# An antibody Fv against the arginine-rich face of a DUF2147 protein

An arginine on one of the target's strands sits just ahead of a close-set pair of arginines, giving this site a strongly basic character. The target is a DUF2147 domain-containing protein from Hyphomicrobiales, and the binder is an antibody Fv. All structures and binding effects described here are inferred by computation, and none is observed in an experiment.

Target sequence: MATPRLAIASISLAFLAVASPARADSIDGKWCSEDGRRIVIDGAMGLWGQAGLRLTGEYLRYTYLFAMPAGEPEAGQRVEMRFRRADQRIAVKIGDGEPKLWQKCPPEVS

Starting binder: VH: EVQLQQSGPVLVKPGASVKISCKASGYIFAFYATHWVRQSNGKSLEWIGRIEPIDDGISYKHNFKDKASLTVDKSSSTAYMELHSLTSEDSAVYYCAREGLDYWGQGTTLTVSS VL: QAVVTQESALTTSPGETVTLTCRSSTGAGLGGYSVNWVQEKPDHLFTGLIAGDFTRVPGVPARFSGSLIGDKAALTITGAQTEDEAIYFCALDNGPHVVFGGGTKLTVL

Predicted structure:
């Protein structure tokens, strides 16, 4: 069970602090492609690449949507991601490209 | 604008096989499993199985493993279910639904009659 | 394989709040499951209502909400309307497999 400690608090009429449900069942996490690309997703906040470029995506528990950052061949193109509950990987579509699977990043090695 | 369009009603004799189609539009087909479900006599729903278009991953409910065969054609965004060795007990309305069970096809009525 | 239990029938009136429940026969609660709620209206019209993350499917009226209450999942209709008369199914999804409840027939008089 890893992580959404998502507390989405809205300060409107009923200030219910929602205890975050099981974080292992969401798109939050560190995701790596076979060709060396990487994203960290924590709610709407994303960190792209090895340098951790901050971005803000359209986040739902299972989906993440953002524009490809500058410096990439696909800069400005729509990136769509969806978490797969069956095998704990994410499906990723960049622009009009073929969807591909990314997996949890390997643990850091020494 | 998410739509799942199923093939039309089917009338067959016992022992036949049939193939039901479910054409998806309005979403990235590869991102979502397609579920297959049946409803007999307007009663409870029975989950049959699911198929993942991105890698052809398949799960079946145990009692449907020899009854149903699930496939996809990613180029046409279409899921298929083939039903084998049909009996009158297989007469039902069959549905496809997108993963999350949020959008459903219109149903395909299968009648198995001698 | 768990059996999923729902009330067989409930009756409410327009404007009332009604809660439908969904539980697993194992009694161990709903850990490890995503719970989906689906509405069946006449002529076999199935539509999703509540996704497994408790969000409403686009187009579903705000009067529908999903939650967990103890060891049960709950679908609450706040201010029921006559058009809410339907059969409501819950589905427990553990990733590879789905199990449907028997459905609750809601009558709005």

Binder residues are marked heavy or light and numbered sequentially along each chain. Each mutant is compared with the template, meaning the best design so far.

## The loops around target R82, R84 and R85

Problem: Where does the light G95K mutant, altered in CDR-L3, land relative to the template?

Solution: Below it, with weaker predicted binding. The glycine only grazes target R85 and A86. The lysine hydrogen-bonds to the R85 backbone and rests against A86, but the pose shifts, and light D93 loses its salt bridge and backbone hydrogen bond with R85. A long side chain here seems to disturb more than it adds.

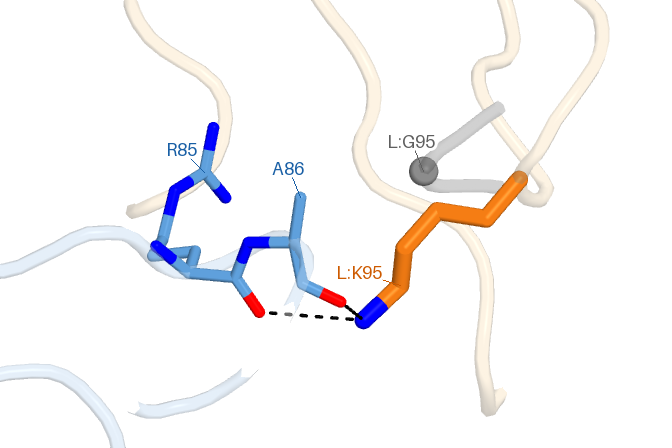
Light G95K near target R85 and A86, with the old binder laid onto the new pose, the old residue gray, the new one orange and the target's residues blue. In every panel, a dashed line is a polar contact in that particular model; the text follows the consensus of the predictions, so the two can differ.

Problem: Is heavy E99G, in CDR-H3, worth synthesizing if the goal is tighter binding?

Solution: No, it is predicted to bind worse. The glutamate forms a salt bridge with target R82, whereas glycine keeps no stable contact with the target. Removing the arginine's charge partner is the likely cost.

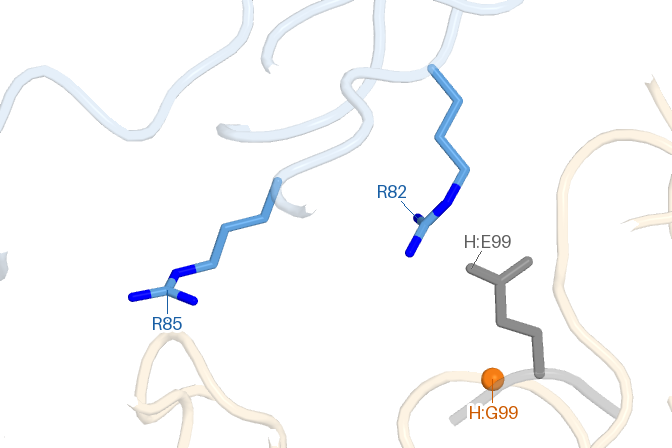
Heavy E99G with target R82 and R85.

Problem: Would the light Y33L mutant, altered in CDR-L1, outcompete the template for the target?

Solution: Plausibly not, as the two are modelled as evenly matched. Tyrosine and leucine both just brush target R85, so the ring apparently has little to give up. The template keeps its tyrosine.

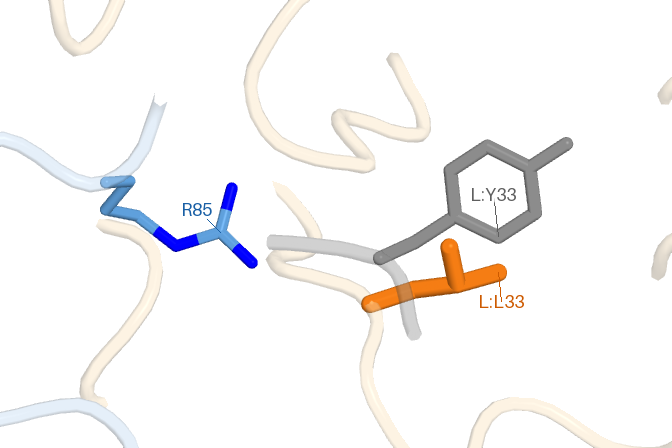
Light Y33L beside target R85.

Problem: After heavy E52Q, in CDR-H2, how well does this binder bind?

Solution: Less well than before, by prediction. Glutamine has nearly the shape of glutamate but no charge, and the salt bridge with target R84 becomes a hydrogen bond. Light D93 also loses its salt bridge with target R85. The amide probably offers too little in exchange for the charge.

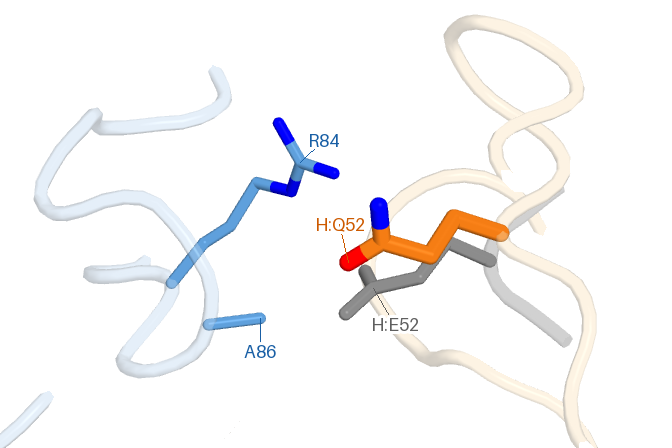
Heavy E52Q with target R84 and A86.

## The heavy chain across the target's strands

Problem: Would heavy I28Y, in CDR-H1, strengthen the binder's grip?

Solution: No, the predicted grip weakens. The isoleucine lies against target E80 and K93. The tyrosine keeps K93 but trades E80 for P99, the pose shifts, and heavy A30 loses its own contact with P99. This ring may be unsettling the way the loop sits on the target.

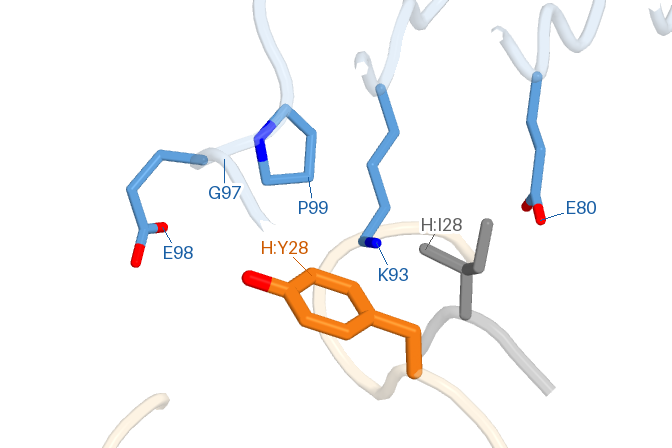
Heavy I28Y among target E80, K93 and P99.

Problem: Is binding diminished in the heavy Y32E mutant, altered in CDR-H1?

Solution: Yes, predicted binding is greatly diminished. The tyrosine lies against target R82, and the glutamate keeps that contact while adding a salt bridge. However, R82 loses its salt bridge with heavy E99 and its backbone hydrogen bond with heavy F31, and added packing between heavy E52 and target R84 does not compensate. The new acid seems merely to displace an existing partner, while giving up a ring well suited to arginine's flat, charged end.

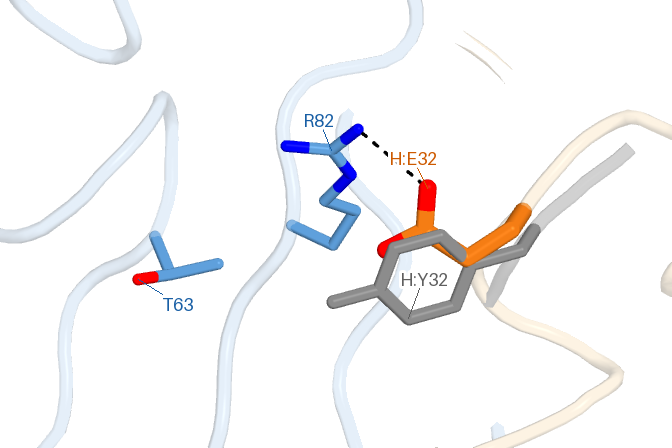
Heavy Y32E with target T63 and R82.

Problem: Where does heavy I54N, in CDR-H2, land relative to the template?

Solution: Far below it in predicted binding. The isoleucine nestles against target A91, P99, K100 and L101, a largely nonpolar patch. With asparagine, no reliable bound arrangement emerges, so its contacts cannot be read. A polar amide is presumably a poor cover for this greasy surface.

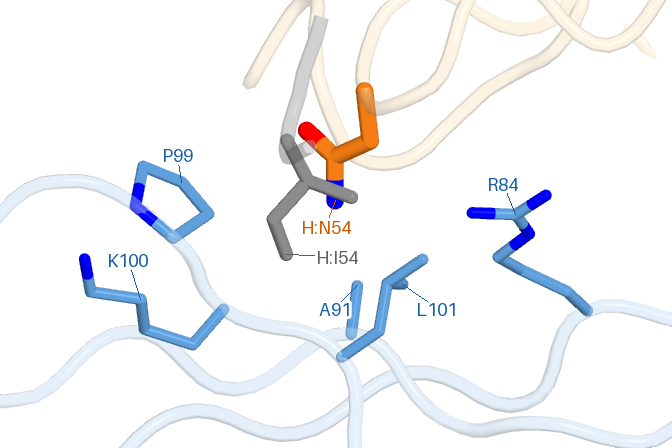
Heavy I54N with target A91, P99, K100 and L101.

Problem: Is heavy Y32S worth making for tighter binding?

Solution: No, it is expected to bind far worse. Serine keeps a hydroxyl but lacks the ring that lies against target R82, and the modelled complex is too uncertain to interpret. Together with the glutamate replacement, this suggests that the ring is what the position supplies.

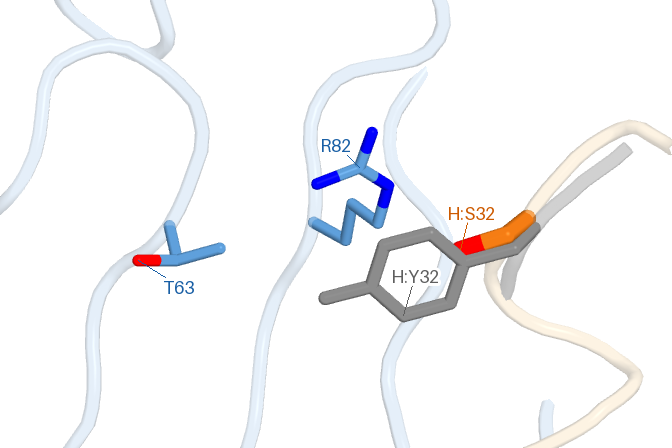
Heavy Y32S with target T63 and R82.

Problem: Would the heavy E52Y mutant outcompete the template?

Solution: Yes, it is predicted to win. The salt bridge with target R84 gives way to a ring that presses against R84 and A86. Elsewhere, heavy K74 gains a salt bridge with target E98, and light D93 loses the one with target R85. That loss also occurs with glutamine, so it cannot alone decide the outcome. The ring's broad surface plausibly repays the missing charge where an amide does not, especially as heavy D55 still pairs with R84. Heavy E52Y joins the template.

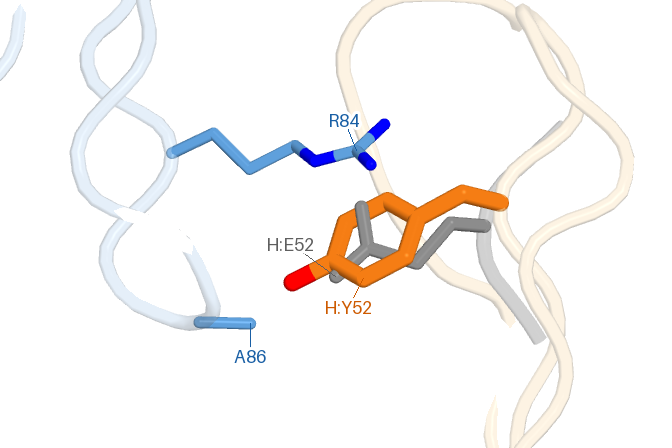
Heavy E52Y with target R84 and A86.

Problem: After heavy D55M, in CDR-H2, how well does the binder bind?

Solution: Much less well, in the model. The aspartate forms salt bridges with target R84 and R89 and touches L101, although it sits near the like charge of target D87. Methionine hardly reaches R84, R89 or L101, and heavy I54 slips off target A91. Pairing with the arginines appears to matter far more than any repulsion from D87.

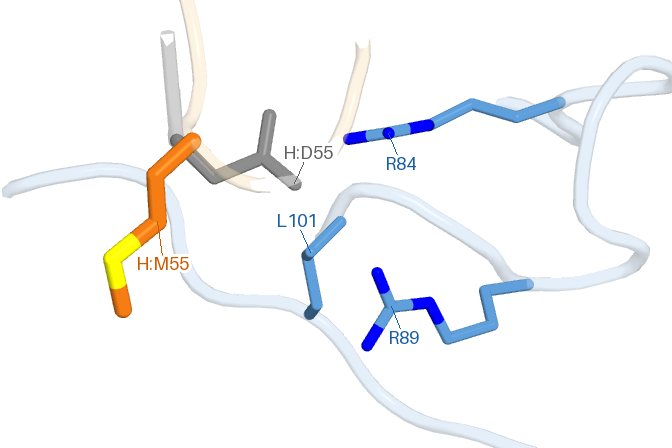
Heavy D55M with target R84, R89 and L101.

Problem: Would heavy F31L, in CDR-H1, tighten the hold on the target?

Solution: Yes, it strengthens predicted binding. The phenylalanine spreads over target E80, M81, R82, A91, V92, K93 and P99, while leucine keeps only E80, A91, V92 and K93. The pose shifts: heavy E99 packs against target R82, light S34 hydrogen-bonds to target Y62, and light D93 regains its salt bridge with target R85. The bridge from heavy K74 to target E98 goes, as does light D53's packing against target R61. The smaller hydrophobic side chain may let the whole Fv settle better. Heavy F31L is carried forward.

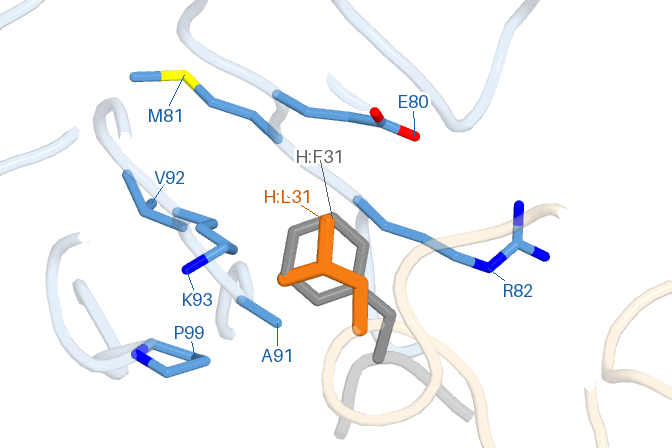
Heavy F31L with target E80, R82, A91, V92, K93 and P99.

## CDR-H3 and the light chain

Problem: Is binding diminished in the light N94D mutant, altered in CDR-L3?

Solution: No, predicted binding stays about the same. Asparagine and aspartate each make only glancing contact with target R85. An acid near an arginine apparently earns little unless it is placed to pair with it, and the template is unchanged.

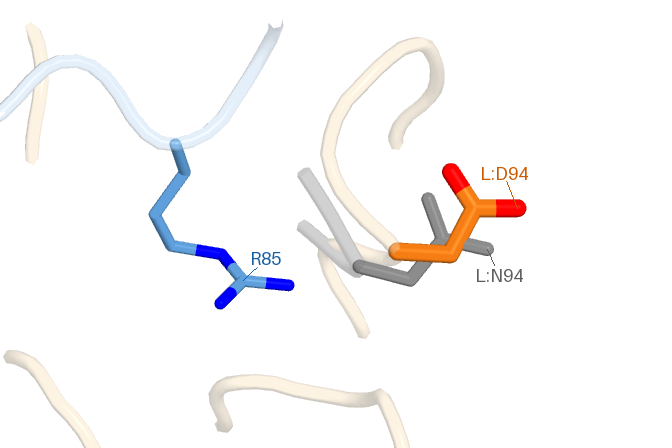
Light N94D beside target R85.

Problem: Where does heavy E99D land relative to the template?

Solution: Above it, with stronger predicted binding. Aspartate keeps the salt bridge with target R82 and exchanges the glutamate's packing for a backbone hydrogen bond with that residue. Heavy Y52 also gains a hydrogen bond to the backbone of target A86. Unlike glycine, the shorter acid preserves the charge, and it seems to allow a neater fit. The template now carries heavy F31L/E52Y/E99D.

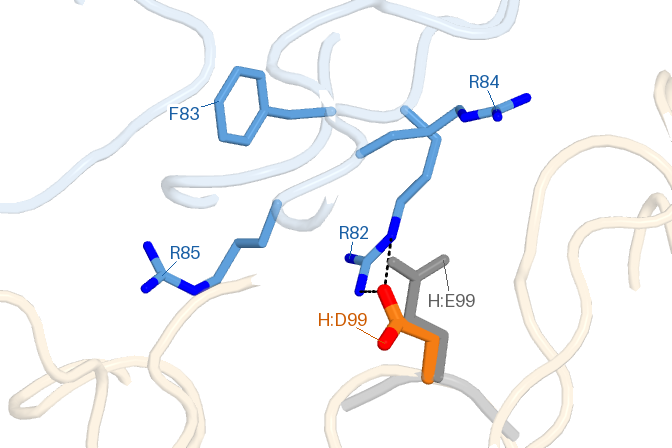
Heavy E99D with target R82, F83, R84 and R85.

Problem: Is light D53V, in CDR-L2, worth synthesizing for tighter binding?

Solution: Probably not, as computed binding looks unchanged. In this template the aspartate forms a salt bridge with target R61, which valine scarcely touches. The contacts do not explain why the loss costs so little, though salt bridges exposed to water often contribute only modestly. The aspartate stays.

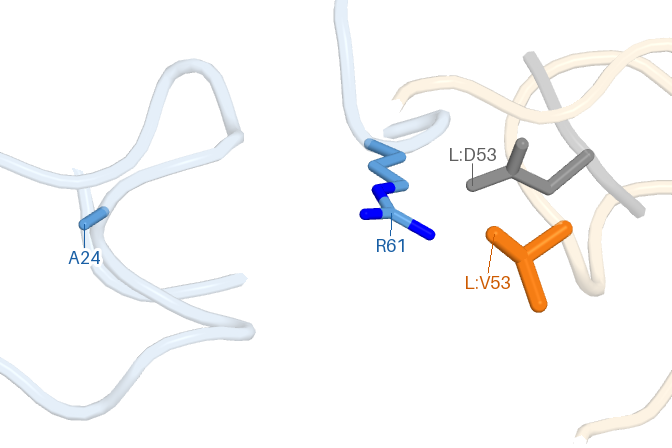
Light D53V with target A24 and R61.

Problem: Would the light G95M mutant outcompete the template?

Solution: No, it is predicted to lose. Methionine packs against target R85 and A86, which glycine only skims, and heavy I54 gains contact with target K100. But the hydrogen bonds from heavy Y52 to target A86 and from heavy D99 to target R82 disappear, and light D53's salt bridge with target R61 becomes simple packing. As with lysine, a long side chain here seems to buy local contact at the expense of the wider fit.

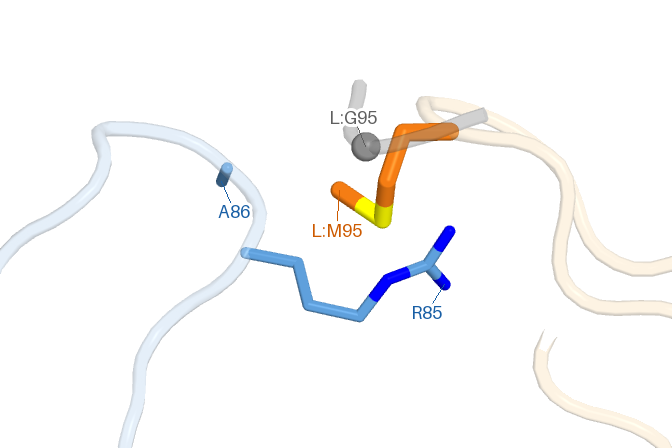
Light G95M with target R85 and A86.

## CDR-H1 beside target E80 and R82

Problem: After heavy Y32G, how well does the binder bind?

Solution: Less well than before, by prediction. Glycine leaves target R82 almost untouched, although heavy D99 now packs against that arginine. Heavy L31 loses target K93, heavy D55 loses target L101, and heavy Y52 loses its hydrogen bond to target A86. The drop is smaller than with serine or glutamate, which are judged on an earlier template, but it again points to the value of the ring.

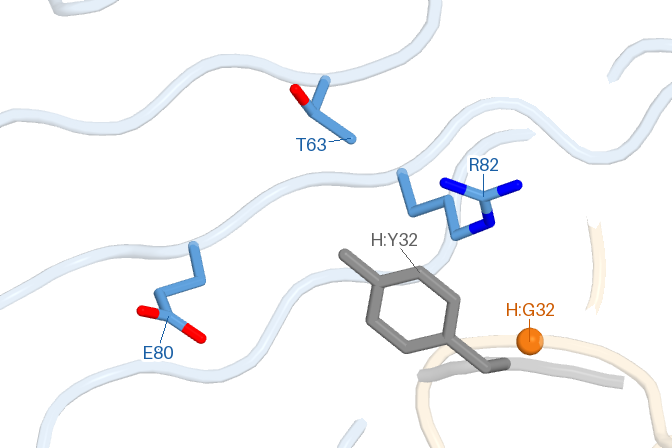
Heavy Y32G with target T63, E80 and R82.

Problem: Would heavy I28W strengthen the binder's grip?

Solution: No, predicted binding stays roughly where it is. Tryptophan keeps the isoleucine's contacts with target E80 and K93 and extends to R78 and G95, while heavy Y32 gains a hydrogen bond to E80. Why these additions bring no benefit is unclear. Bulk alone evidently does not explain the earlier tyrosine result, where the E80 contact is lost, though the templates differ. The isoleucine stays.

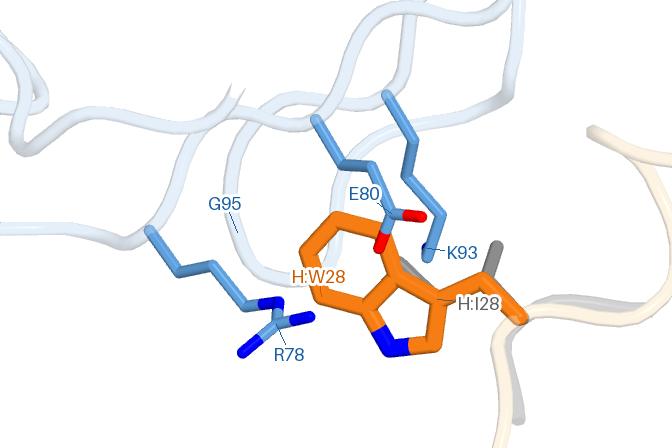
Heavy I28W with target R78, E80, K93 and G95.

## The whole interface

The best design is heavy F31L/E52Y/E99D with the light chain unchanged. It is predicted to bind far better than the starting Fv, and its interface is modelled with confidence.

Final binder: VH: EVQLQQSGPVLVKPGASVKISCKASGYIFALYATHWVRQSNGKSLEWIGRIYPIDDGISYKHNFKDKASLTVDKSSSTAYMELHSLTSEDSAVYYCARDGLDYWGQGTTLTVSS VL: QAVVTQESALTTSPGETVTLTCRSSTGAGLGGYSVNWVQEKPDHLFTGLIAGDFTRVPGVPARFSGSLIGDKAALTITGAQTEDEAIYFCALDNGPHVVFGGGTKLTVL

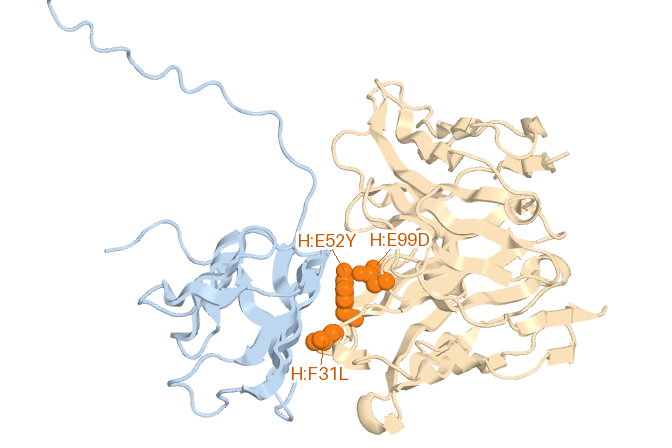
The whole final complex, with the target pale blue, the binder pale orange and the side chains that differ from the start as orange spheres.

The predictions favor meeting the target's central arginines with both an acid and an aromatic ring. For R82, that means tyrosine at heavy 32 and an acid at heavy 99, preferably aspartate. For R84, it means tyrosine at heavy 52 and aspartate at heavy 55, which also pairs with target R89. They favor aliphatic side chains nearby: isoleucine at heavy 54 against target A91, P99 and L101, and leucine at heavy 31 across target E80, A91, V92 and K93. Isoleucine suffices at heavy 28.

In the modelled light chain, G32, S34 and D93 hold target R85, while CDR-L2 meets target L60 and R61, though none of the replacements directly tests the residues holding R85. Light 33, 53 and 94 tolerate the replacements tried, and light 95 does best as glycine.

The predictions argue against removing the ring at heavy 32, stripping the charge from heavy 55 or 99, making heavy 54 polar, placing glutamine at heavy 52 or tyrosine at heavy 28, and putting a long side chain at light 95.